The binder, an antibody Fv, covers a patch on a Cro/C1-type helix-turn-helix DNA-binding domain protein from Bacillaceae. The patch spans helix ends and their adjoining loops, with lysines on one side and acidic residues on the other. All structures and effects described here come from computation, not measurement.

Target: MRTRTYRLSIDKHLKKSSMSQNELARRLSMTSGNLSVLKSRDTVSLKVIARLMDIFELNSMEELFEEIEIK

Starting design: VH: EVQLVESGGGLVQPGGSLRLSCAASGYTSRRYRINWVRQAPGKGLEWVGWIRTYTGDATYAADFKRRFTFSLDTSKSTAYLQMNSLRAEDTAVYYCAKAAGAGSKKSRAIDVWGQGTLVTVSS VL: DIQLTQSPSSLSASVGDRVTITCSASQDIGLNLNWYQQKPGKAPKVLIYFADKLESGVPSRFSGSGSGTDFTLTISSLQPEDFATYYCQQVSYNGATFGQGTKVEIK

Computed backbone of the complex, before any changes:
Amino acid sequence: MRTRTYRLSIDKHLKKSSMSQNELARRLSMTSGNLSVLKSRDTVSLKVIARLMDIFELNSMEELFEEIEIK
Amino acid sequence: EVQLVESGGGLVQPGGSLRLSCAASGYTSRRYRINWVRQAPGKGLEWVGWIRTYTGDATYAADFKRRFTFSLDTSKSTAYLQMNSLRAEDTAVYYCAKAAGAGSKKSRAIDVWGQGTLVTVSS
Amino acid sequence: DIQLTQSPSSLSASVGDRVTITCSASQDIGLNLNWYQQKPGKAPKVLIYFADKLESGVPSRFSGSGSGTDFTLTISSLQPEDFATYYCQQVSYNGATFGQGTKVEIK
Repeated sequence: MRTRTYRLSIDKHLKKSSMSQNELARRLSMTSGNLSVLKSRDTVSLKVIARLMDIFELNSMEELFEEIEIK
Repeated sequence: EVQLVESGGGLVQPGGSLRLSCAASGYTSRRYRINWVRQAPGKGLEWVGWIRTYTGDATYAADFKRRFTFSLDTSKSTAYLQMNSLRAEDTAVYYCAKAAGAGSKKSRAIDVWGQGTLVTVSS
Repeated sequence: DIQLTQSPSSLSASVGDRVTITCSASQDIGLNLNWYQQKPGKAPKVLIYFADKLESGVPSRFSGSGSGTDFTLTISSLQPEDFATYYCQQVSYNGATFGQGTKVEIK
């Protein structure tokens, strides 16, 4: 049986915009350390999703996530 | 698909003001940038700035920050460039141009250009 | 403030020649470099985005390479319709810059 989950995947968007993690943290009104924790968690708030969509000008939420397969 | 049409160019005296329009038509996504790019006769392309269509946030090249202002009328799918305190060196063809948002495969590449509108600043 | 310097400013070439145009950035811009072609009296059109990605409908004789500060546009076999001015462009979250342009003329 294959189990699938998702994780936040935003480093590609930082690269494509030439934006540092510190600048993204500033735009999210959080510390860079808290942003690093957020990137490693398996949860993210809907408000943060909305702000990331605006910051990165995304037209689909799936651009913020990558699918990971777990057995 | 997406088409952009500039209007509002013309002859203006030094110190004058002019507002350019960029009317968008056709299919497009919610989040993209309208760039303004100018080209003086016989010269290269010069980025003036952009406005983000969903948020309305504008970014200007340093040389234009004090004299030029971008705005949107989303009900008319139209972007505006207000130019004030015009000088002879502002004489150029002004393009509006669409770039996809930062998250697309073509991130920030300008993929649709208007035909341009000529602004002449002369006594 | 990121500056882009194209080289050469102009060149003369014959149909069939391999043409190479360079673009140097004043700081590391990763892969955030686009190439445009402009013919007289026309708006520019994009050829290459994200340093080496070919825009749909652009002939495969065009290619881009490079990363960081040094980038190259190559035309493997110049055609009559390729005589034009070429511009590089960097784009970031806080702005954009064009290179000064490279005019490719018939020899």

Binder residues are marked HC (heavy chain) or LC (light chain) and numbered sequentially along each chain; unmarked residues belong to the target. Each mutant is built on and compared with the reference, the best design so far.

## Mutant 1

The replacements are HC Arg31Glu, HC Lys105His and LC Ile29Val. HC Arg31 forms a salt bridge with Asp54 and contacts Met53, Glu57, Leu58 and Asn59; the other two only graze the target.

Predicted affinity drops sharply, and no reliable complex emerges. A glutamate facing Asp54 and Glu57 probably suffers repulsion, though its effect is not isolated.

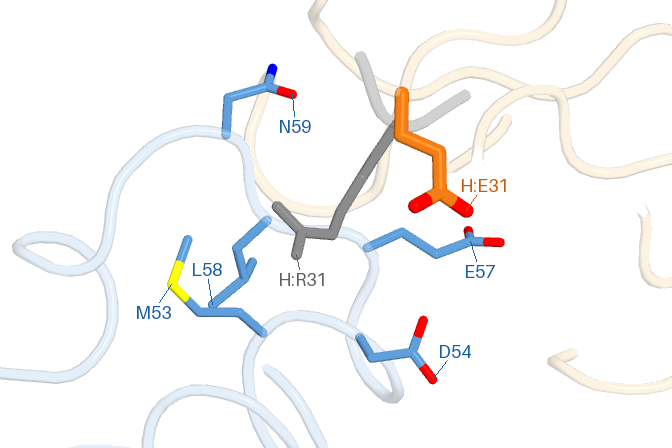
HC Arg31Glu near Asp54, Glu57 and Asn59, with the old side chain gray, the new one orange and target residues blue. Each close-up shows one of several predicted models, with close polar atoms joined by dashes; a bond that most other predictions lack is treated as absent in the text.

## Mutant 2

HC Gly103Ser accompanies LC Asn32Arg and LC Tyr93His. HC Gly103 skims the surface, LC Asn32 hydrogen-bonds to Ser18 and the Lys15 backbone, and LC Tyr93 lies across Ser18, Met19, Glu23 and Arg27.

This mutant is predicted to associate far less readily, with no dependable pose. Arginine may be unwelcome beside Lys15 and Lys16, and histidine offers less surface than tyrosine.

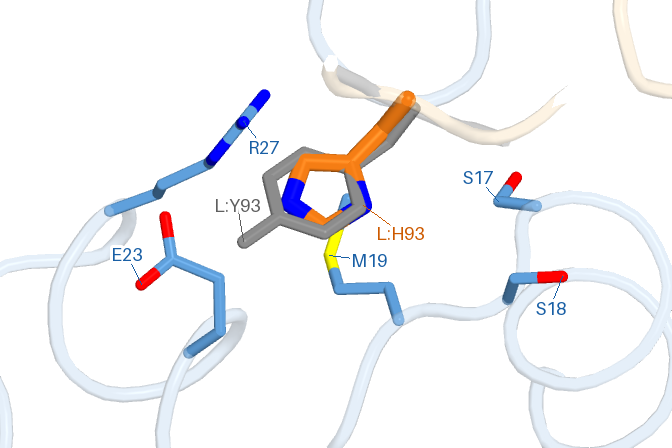
LC Tyr93His near Ser18, Met19 and Arg27.

## Mutant 3

HC Tyr54Met, HC Ala102Gly and HC Arg108Phe come together. The tyrosine rests against Asp54, the alanine makes a backbone bond with Phe56, and the arginine brushes Lys16 and Ser17.

After these replacements, predicted affinity is higher, and this becomes the reference. HC Phe108 settles against Ser17 and Glu57, HC Gly102 bonds to the Glu57 backbone, and HC Met54 only grazes Asp54. A flexible glycine and a neutral ring near Lys16 plausibly let the third heavy-chain loop fit better.

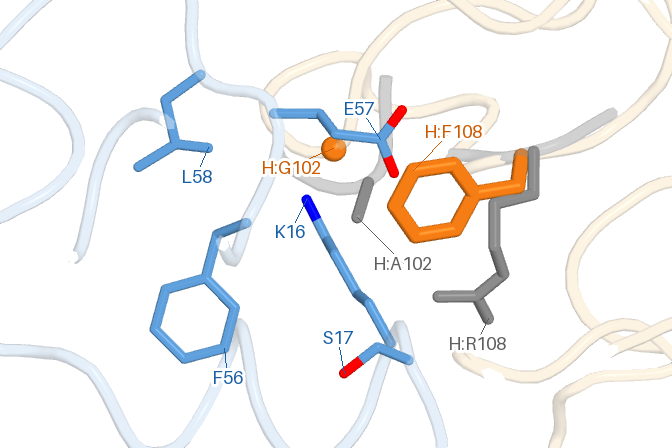
HC Ala102Gly and HC Arg108Phe near Lys16, Ser17, Phe56 and Glu57.

## Mutant 4

HC Lys106Asn and LC Gly95Ser alter two residues without stable target contacts.

Computed affinity goes up, and both are carried forward. Neither new residue makes a steady contact, so the effect seems indirect. HC Ser107 and HC Phe108 now engage Lys16, and LC Tyr93 bonds to the Ile55 backbone, while HC Ser29 and HC Arg52 lose hydrogen bonds.

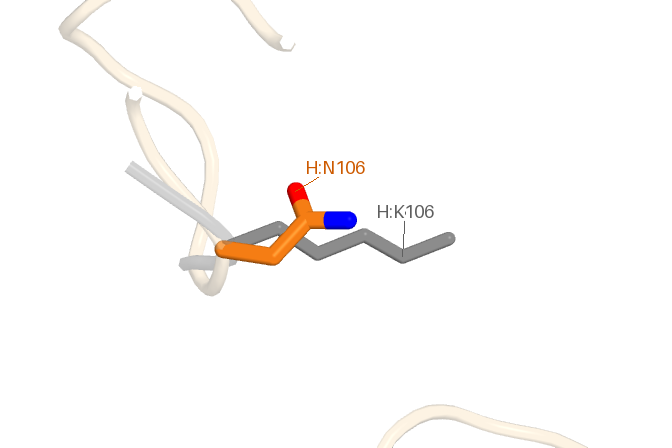
HC Lys106Asn, with no target residue near enough to draw.

## Mutant 5

This mutant combines HC Arg33Ile, HC Gly103Asp and HC Phe108Trp. HC Arg33 pairs with Glu57, HC Gly103 lies close to Glu57 and Glu63, and HC Phe108 contacts Lys16, Ser17 and Glu57.

Association is predicted to be far poorer, and the pose is uncertain. Removing a salt bridge while adding an acid near two glutamates is a likely cause.

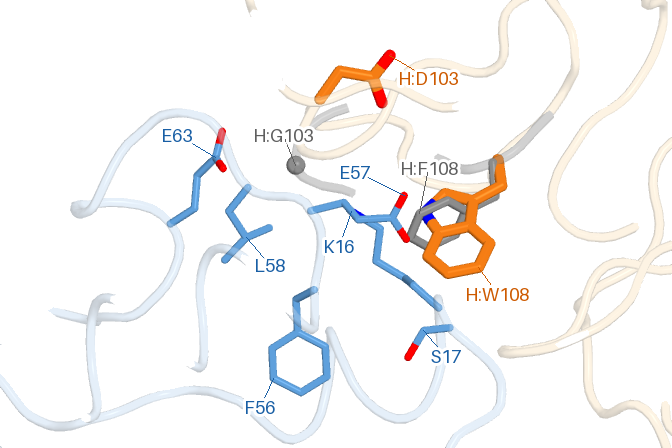
HC Phe108Trp and HC Gly103Asp near Lys16, Glu57 and Glu63, with the mutant laid onto the earlier pose.

## Mutant 6

HC Phe108Trp returns, now with HC Ser104Thr and LC Val91Tyr. The phenylalanine lies against Lys16, Ser17 and Glu57, the serine's backbone bonds to Lys16, and the valine grazes Ser18.

With these changes, modelled affinity is lower. HC Thr104 keeps its bond, HC Trp108 also reaches Phe56, and LC Tyr91 bonds to the Lys16 backbone. However, HC Gly102 and HC Ser107 release Lys16, suggesting that the added bulk disturbs the loop.

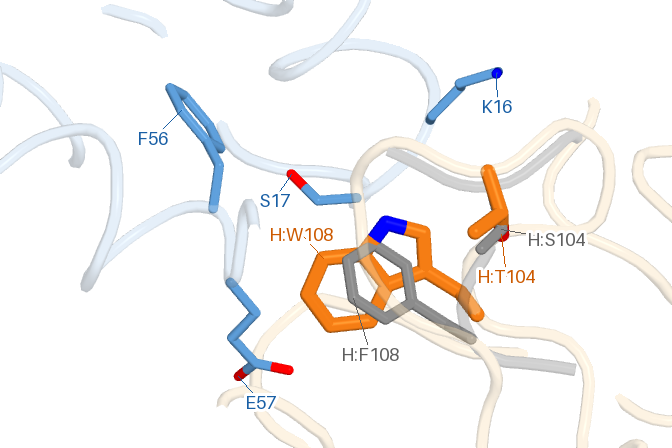
HC Phe108Trp and HC Ser104Thr near Lys16, Ser17, Phe56 and Glu57.

## Mutant 7

HC Gly101Arg replaces a residue that grazes Glu57, and LC Ser92Gly one that grazes Ser17 and Ser18.

Predicted affinity falls steeply. HC Arg101 reaches Ser17, Phe56 and Leu58, but HC Gly102 loses its bonds to Lys16 and Glu57. The long side chain probably makes its contacts by displacing the neighboring backbone.

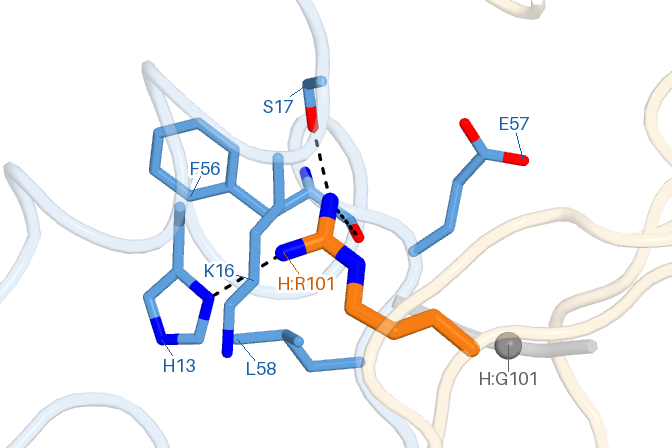
HC Gly101Arg near Ser17, Phe56, Glu57 and Leu58.

## Mutant 8

Here the replacements are HC Arg31Lys, HC Arg33Tyr and HC Gly101Leu. The arginines pair with Asp54 and Glu57 respectively, and the glycine sits at the edge of Glu57.

The mutant is expected to associate much less readily and finds no convincing pose. Lost charge at HC 33 and crowding at HC 101 are both plausible causes.

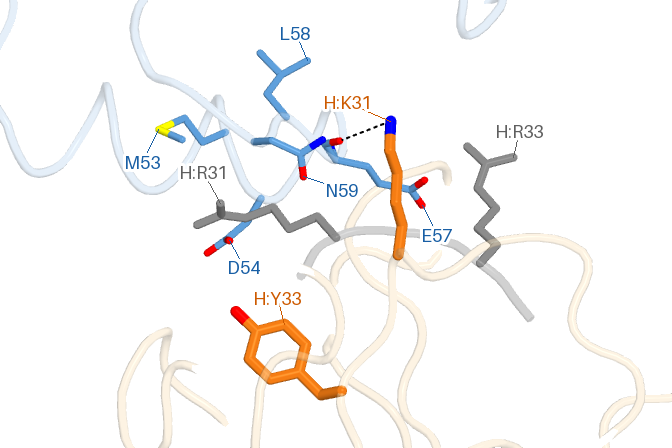
HC Arg31Lys and HC Arg33Tyr near Asp54, Glu57 and Asn59.

## Mutant 9

HC Gly102Asp is paired with LC Asn32Leu. The glycine's backbone bonds to Lys16 and Glu57, and the asparagine bonds to the backbone of Lys15 and Lys16.

Afterwards, computed affinity is much lower. HC Asp102 merely brushes Asn59, while LC Leu32 leans on Lys16 and Ser18 but has no polar side chain for bonding. HC Ser107 and HC Phe108 also leave Lys16, so the network around that lysine appears to unravel.

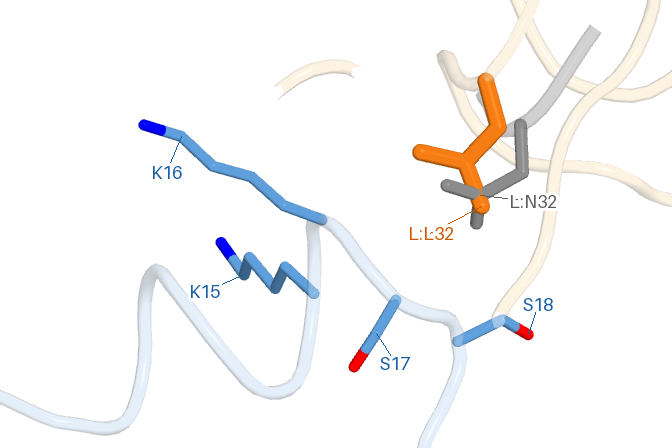
LC Asn32Leu near Lys15, Lys16 and Ser18.

## Mutant 10

HC Arg31Ala joins LC Leu31Glu and LC Asn94Asp. The arginine pairs with Asp54 and contacts Met53 and Glu57 through Asn59. The leucine has no lasting contact, and the asparagine grazes Glu23 and Arg27.

Predicted affinity rises, making this the reference. LC Glu31 forms a salt bridge with Lys15, and LC Asp94 another with Arg27. HC Ala31 keeps the backbone bond to Asn59 and touches Glu57 and Leu58, while HC Met54 now meets Met53. Two new charge pairs and this closer fit may outweigh the lost salt bridge.

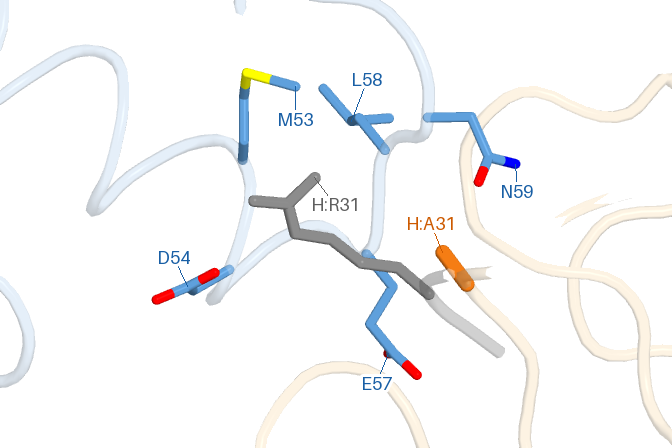
HC Arg31Ala near Asp54, Glu57, Leu58 and Asn59.

## Mutant 11

HC Phe108Arg, LC Asn32Leu and LC Tyr93Met all concern residues around Lys16 and Ser17. The phenylalanine also touches Glu57, the asparagine also bonds to Lys15, and the tyrosine extends to Met19, Arg27 and Ile55.

Modelled association is far weaker. HC Arg108 gains a salt bridge with Glu57, but LC Leu32 loses the asparagine's bonds and LC Met93 contacts just Met19 and Glu23. One charge pair apparently cannot make up for two rings and several hydrogen bonds.

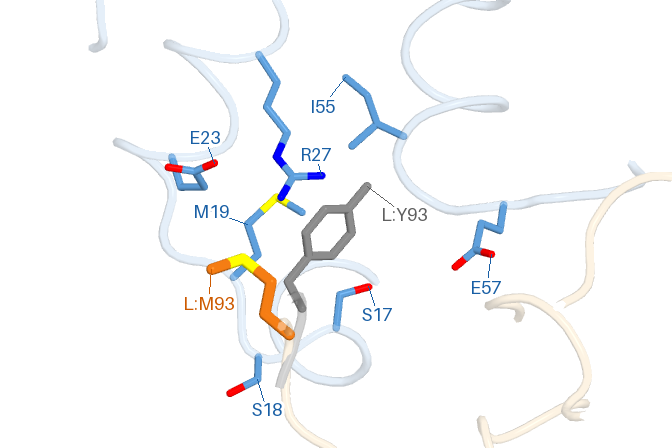
LC Tyr93Met near Ser17, Met19, Glu23, Arg27 and Ile55.

## Mutant 12

HC Ala31Arg, HC Gly102Ala and LC Asp94Asn restore three starting residues. The outgoing alanine contacts Glu57 through Asn59, the glycine bonds to Lys16 and Glu57, and the aspartate pairs with Arg27.

After these reversions, predicted affinity is much lower. HC Arg31 regains Asp54, but HC Ala102 loses both backbone bonds and LC Asn94 offers Arg27 only a hydrogen bond. Even a methyl group may be too much at HC 102.

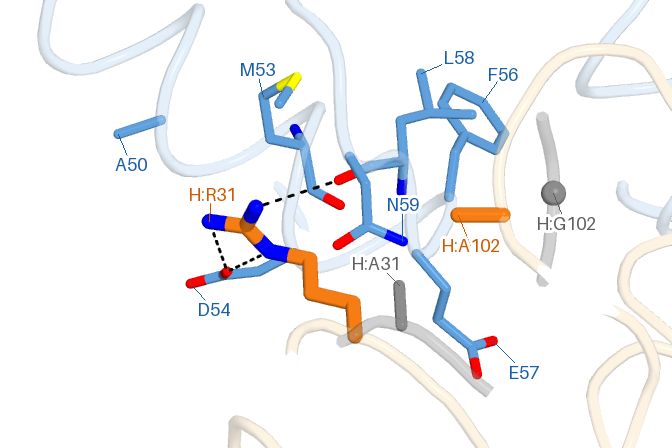
HC Ala31Arg and HC Gly102Ala near Met53, Asp54, Glu57 and Leu58.

## Mutant 13

HC Ala31Arg is now combined with HC Phe108Gly. The alanine sits by Glu57, Leu58 and Asn59, and the phenylalanine spans Lys16, Ser17 and Glu57.

Computed affinity declines sharply. HC Arg31 again pairs with Asp54, and HC Met54 again loses Met53. HC Gly108 makes no stable contact, and HC Gly102 and HC Ser107 lose Lys16, suggesting that the ring also supports its loop.

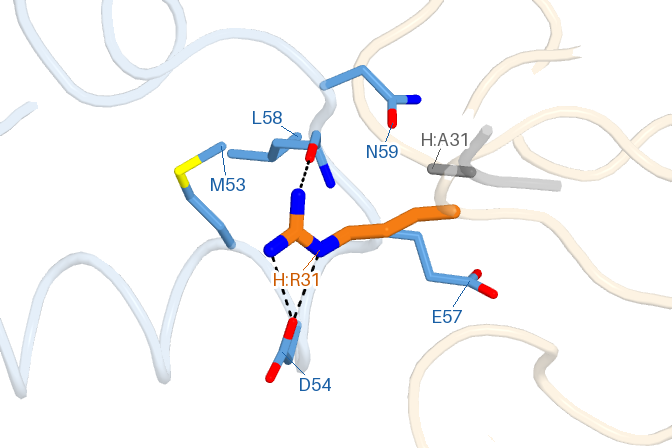
HC Ala31Arg near Met53, Asp54 and Glu57.

## Mutant 14

The replacements are HC Arg52Trp, LC Phe50Asp and LC Tyr93Thr. The arginine pairs with Glu57, the phenylalanine rests on Lys16, and the tyrosine contacts Ser17, Met19, Arg27 and Ile55.

This mutant is predicted to associate far less readily, and no trustworthy complex forms. Three substantial contacts change at once, so their shares cannot be separated.

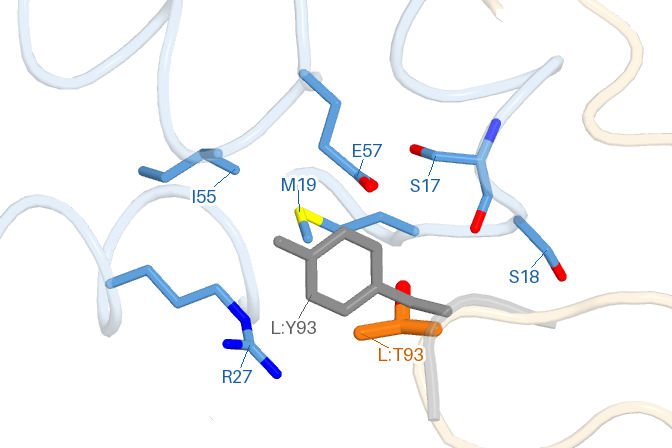
LC Tyr93Thr near Ser17, Met19, Arg27 and Ile55, with the mutant laid onto the earlier pose.

## Mutant 15

HC Arg30Gln accompanies HC Gly102Tyr. Both old residues bond through their backbones, the arginine to Asn59 and the glycine to Lys16 and Glu57.

With this pair, expected affinity is much lower. HC Gln30 touches Asn59 without the bond, and HC Tyr102 lies against Asn59, Ser60 and Glu63. The ring probably cannot fit the glycine's place and shifts the loop.

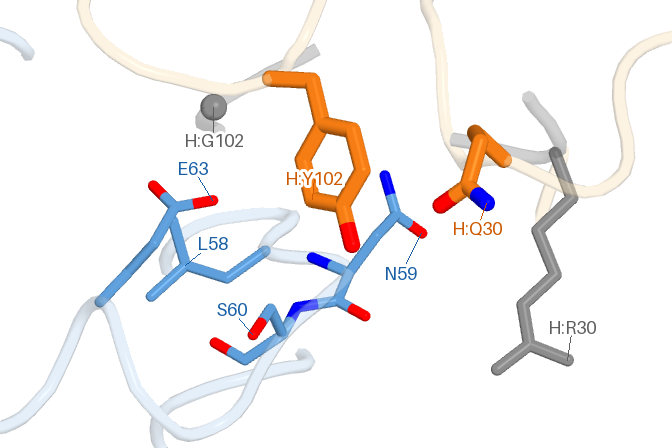
HC Gly102Tyr and HC Arg30Gln near Asn59, Ser60 and Glu63, with the old binder laid onto the new pose.

## Mutant 16

HC Arg33Lys, HC Gly103Ser and HC Phe108Met alter three neighbors of Glu57. The arginine forms a salt bridge with it, the glycine skims it, and the phenylalanine links it to Lys16 and Ser17.

Predicted affinity drops steeply, with no reliable pose. Lysine keeps the charge but lacks arginine's forked bonding geometry; the added serine side chain or the missing ring could matter just as much.

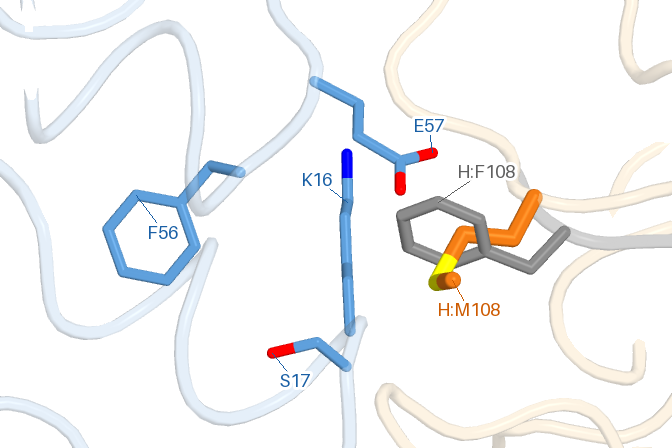
HC Phe108Met near Lys16, Ser17, Phe56 and Glu57.

## What the target favors

The best design is mutant 10, predicted to bind far better than the start. It carries HC Arg31Ala, HC Tyr54Met, HC Ala102Gly, HC Lys106Asn, HC Arg108Phe, LC Leu31Glu, LC Asn94Asp and LC Gly95Ser.

Final design: VH: EVQLVESGGGLVQPGGSLRLSCAASGYTSRAYRINWVRQAPGKGLEWVGWIRTMTGDATYAADFKRRFTFSLDTSKSTAYLQMNSLRAEDTAVYYCAKAAGGGSKNSFAIDVWGQGTLVTVSS VL: DIQLTQSPSSLSASVGDRVTITCSASQDIGENLNWYQQKPGKAPKVLIYFADKLESGVPSRFSGSGSGTDFTLTISSLQPEDFATYYCQQVSYDSATFGQGTKVEIK

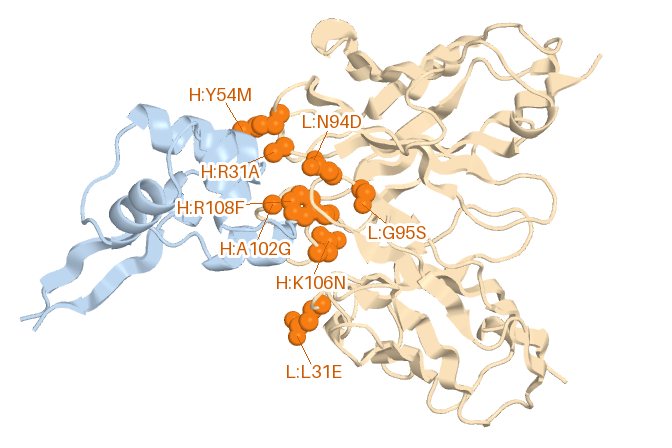
The final complex, with the target pale blue, the binder pale orange and side chains differing from the start as orange spheres.

The predictions favor an interface centered on Lys16 and Glu57, although no replacement was tested alone. Glu57 takes arginines at HC 33 and HC 52. Lys16 takes hydrogen bonds from HC Ser104, HC Ser107 and LC Asn32, and the ring of LC Phe50. Glycine at HC 102 and phenylalanine at HC 108 bridge these two target residues.

Around this center, the predictions favor tyrosine at LC 93 and acids at LC 31 and LC 94, facing Lys15 and Arg27. Alanine suffices at HC 31, where the backbone joins that of HC 30 in bonding to Asn59, while HC Met54 meets Met53.

They disfavor side chains at HC 101 through HC 103, acids facing Asp54 or Glu57, and loss of the central rings or arginines. Above all, new contacts appear to be a poor trade when they cost the hydrogen bonds around Lys16.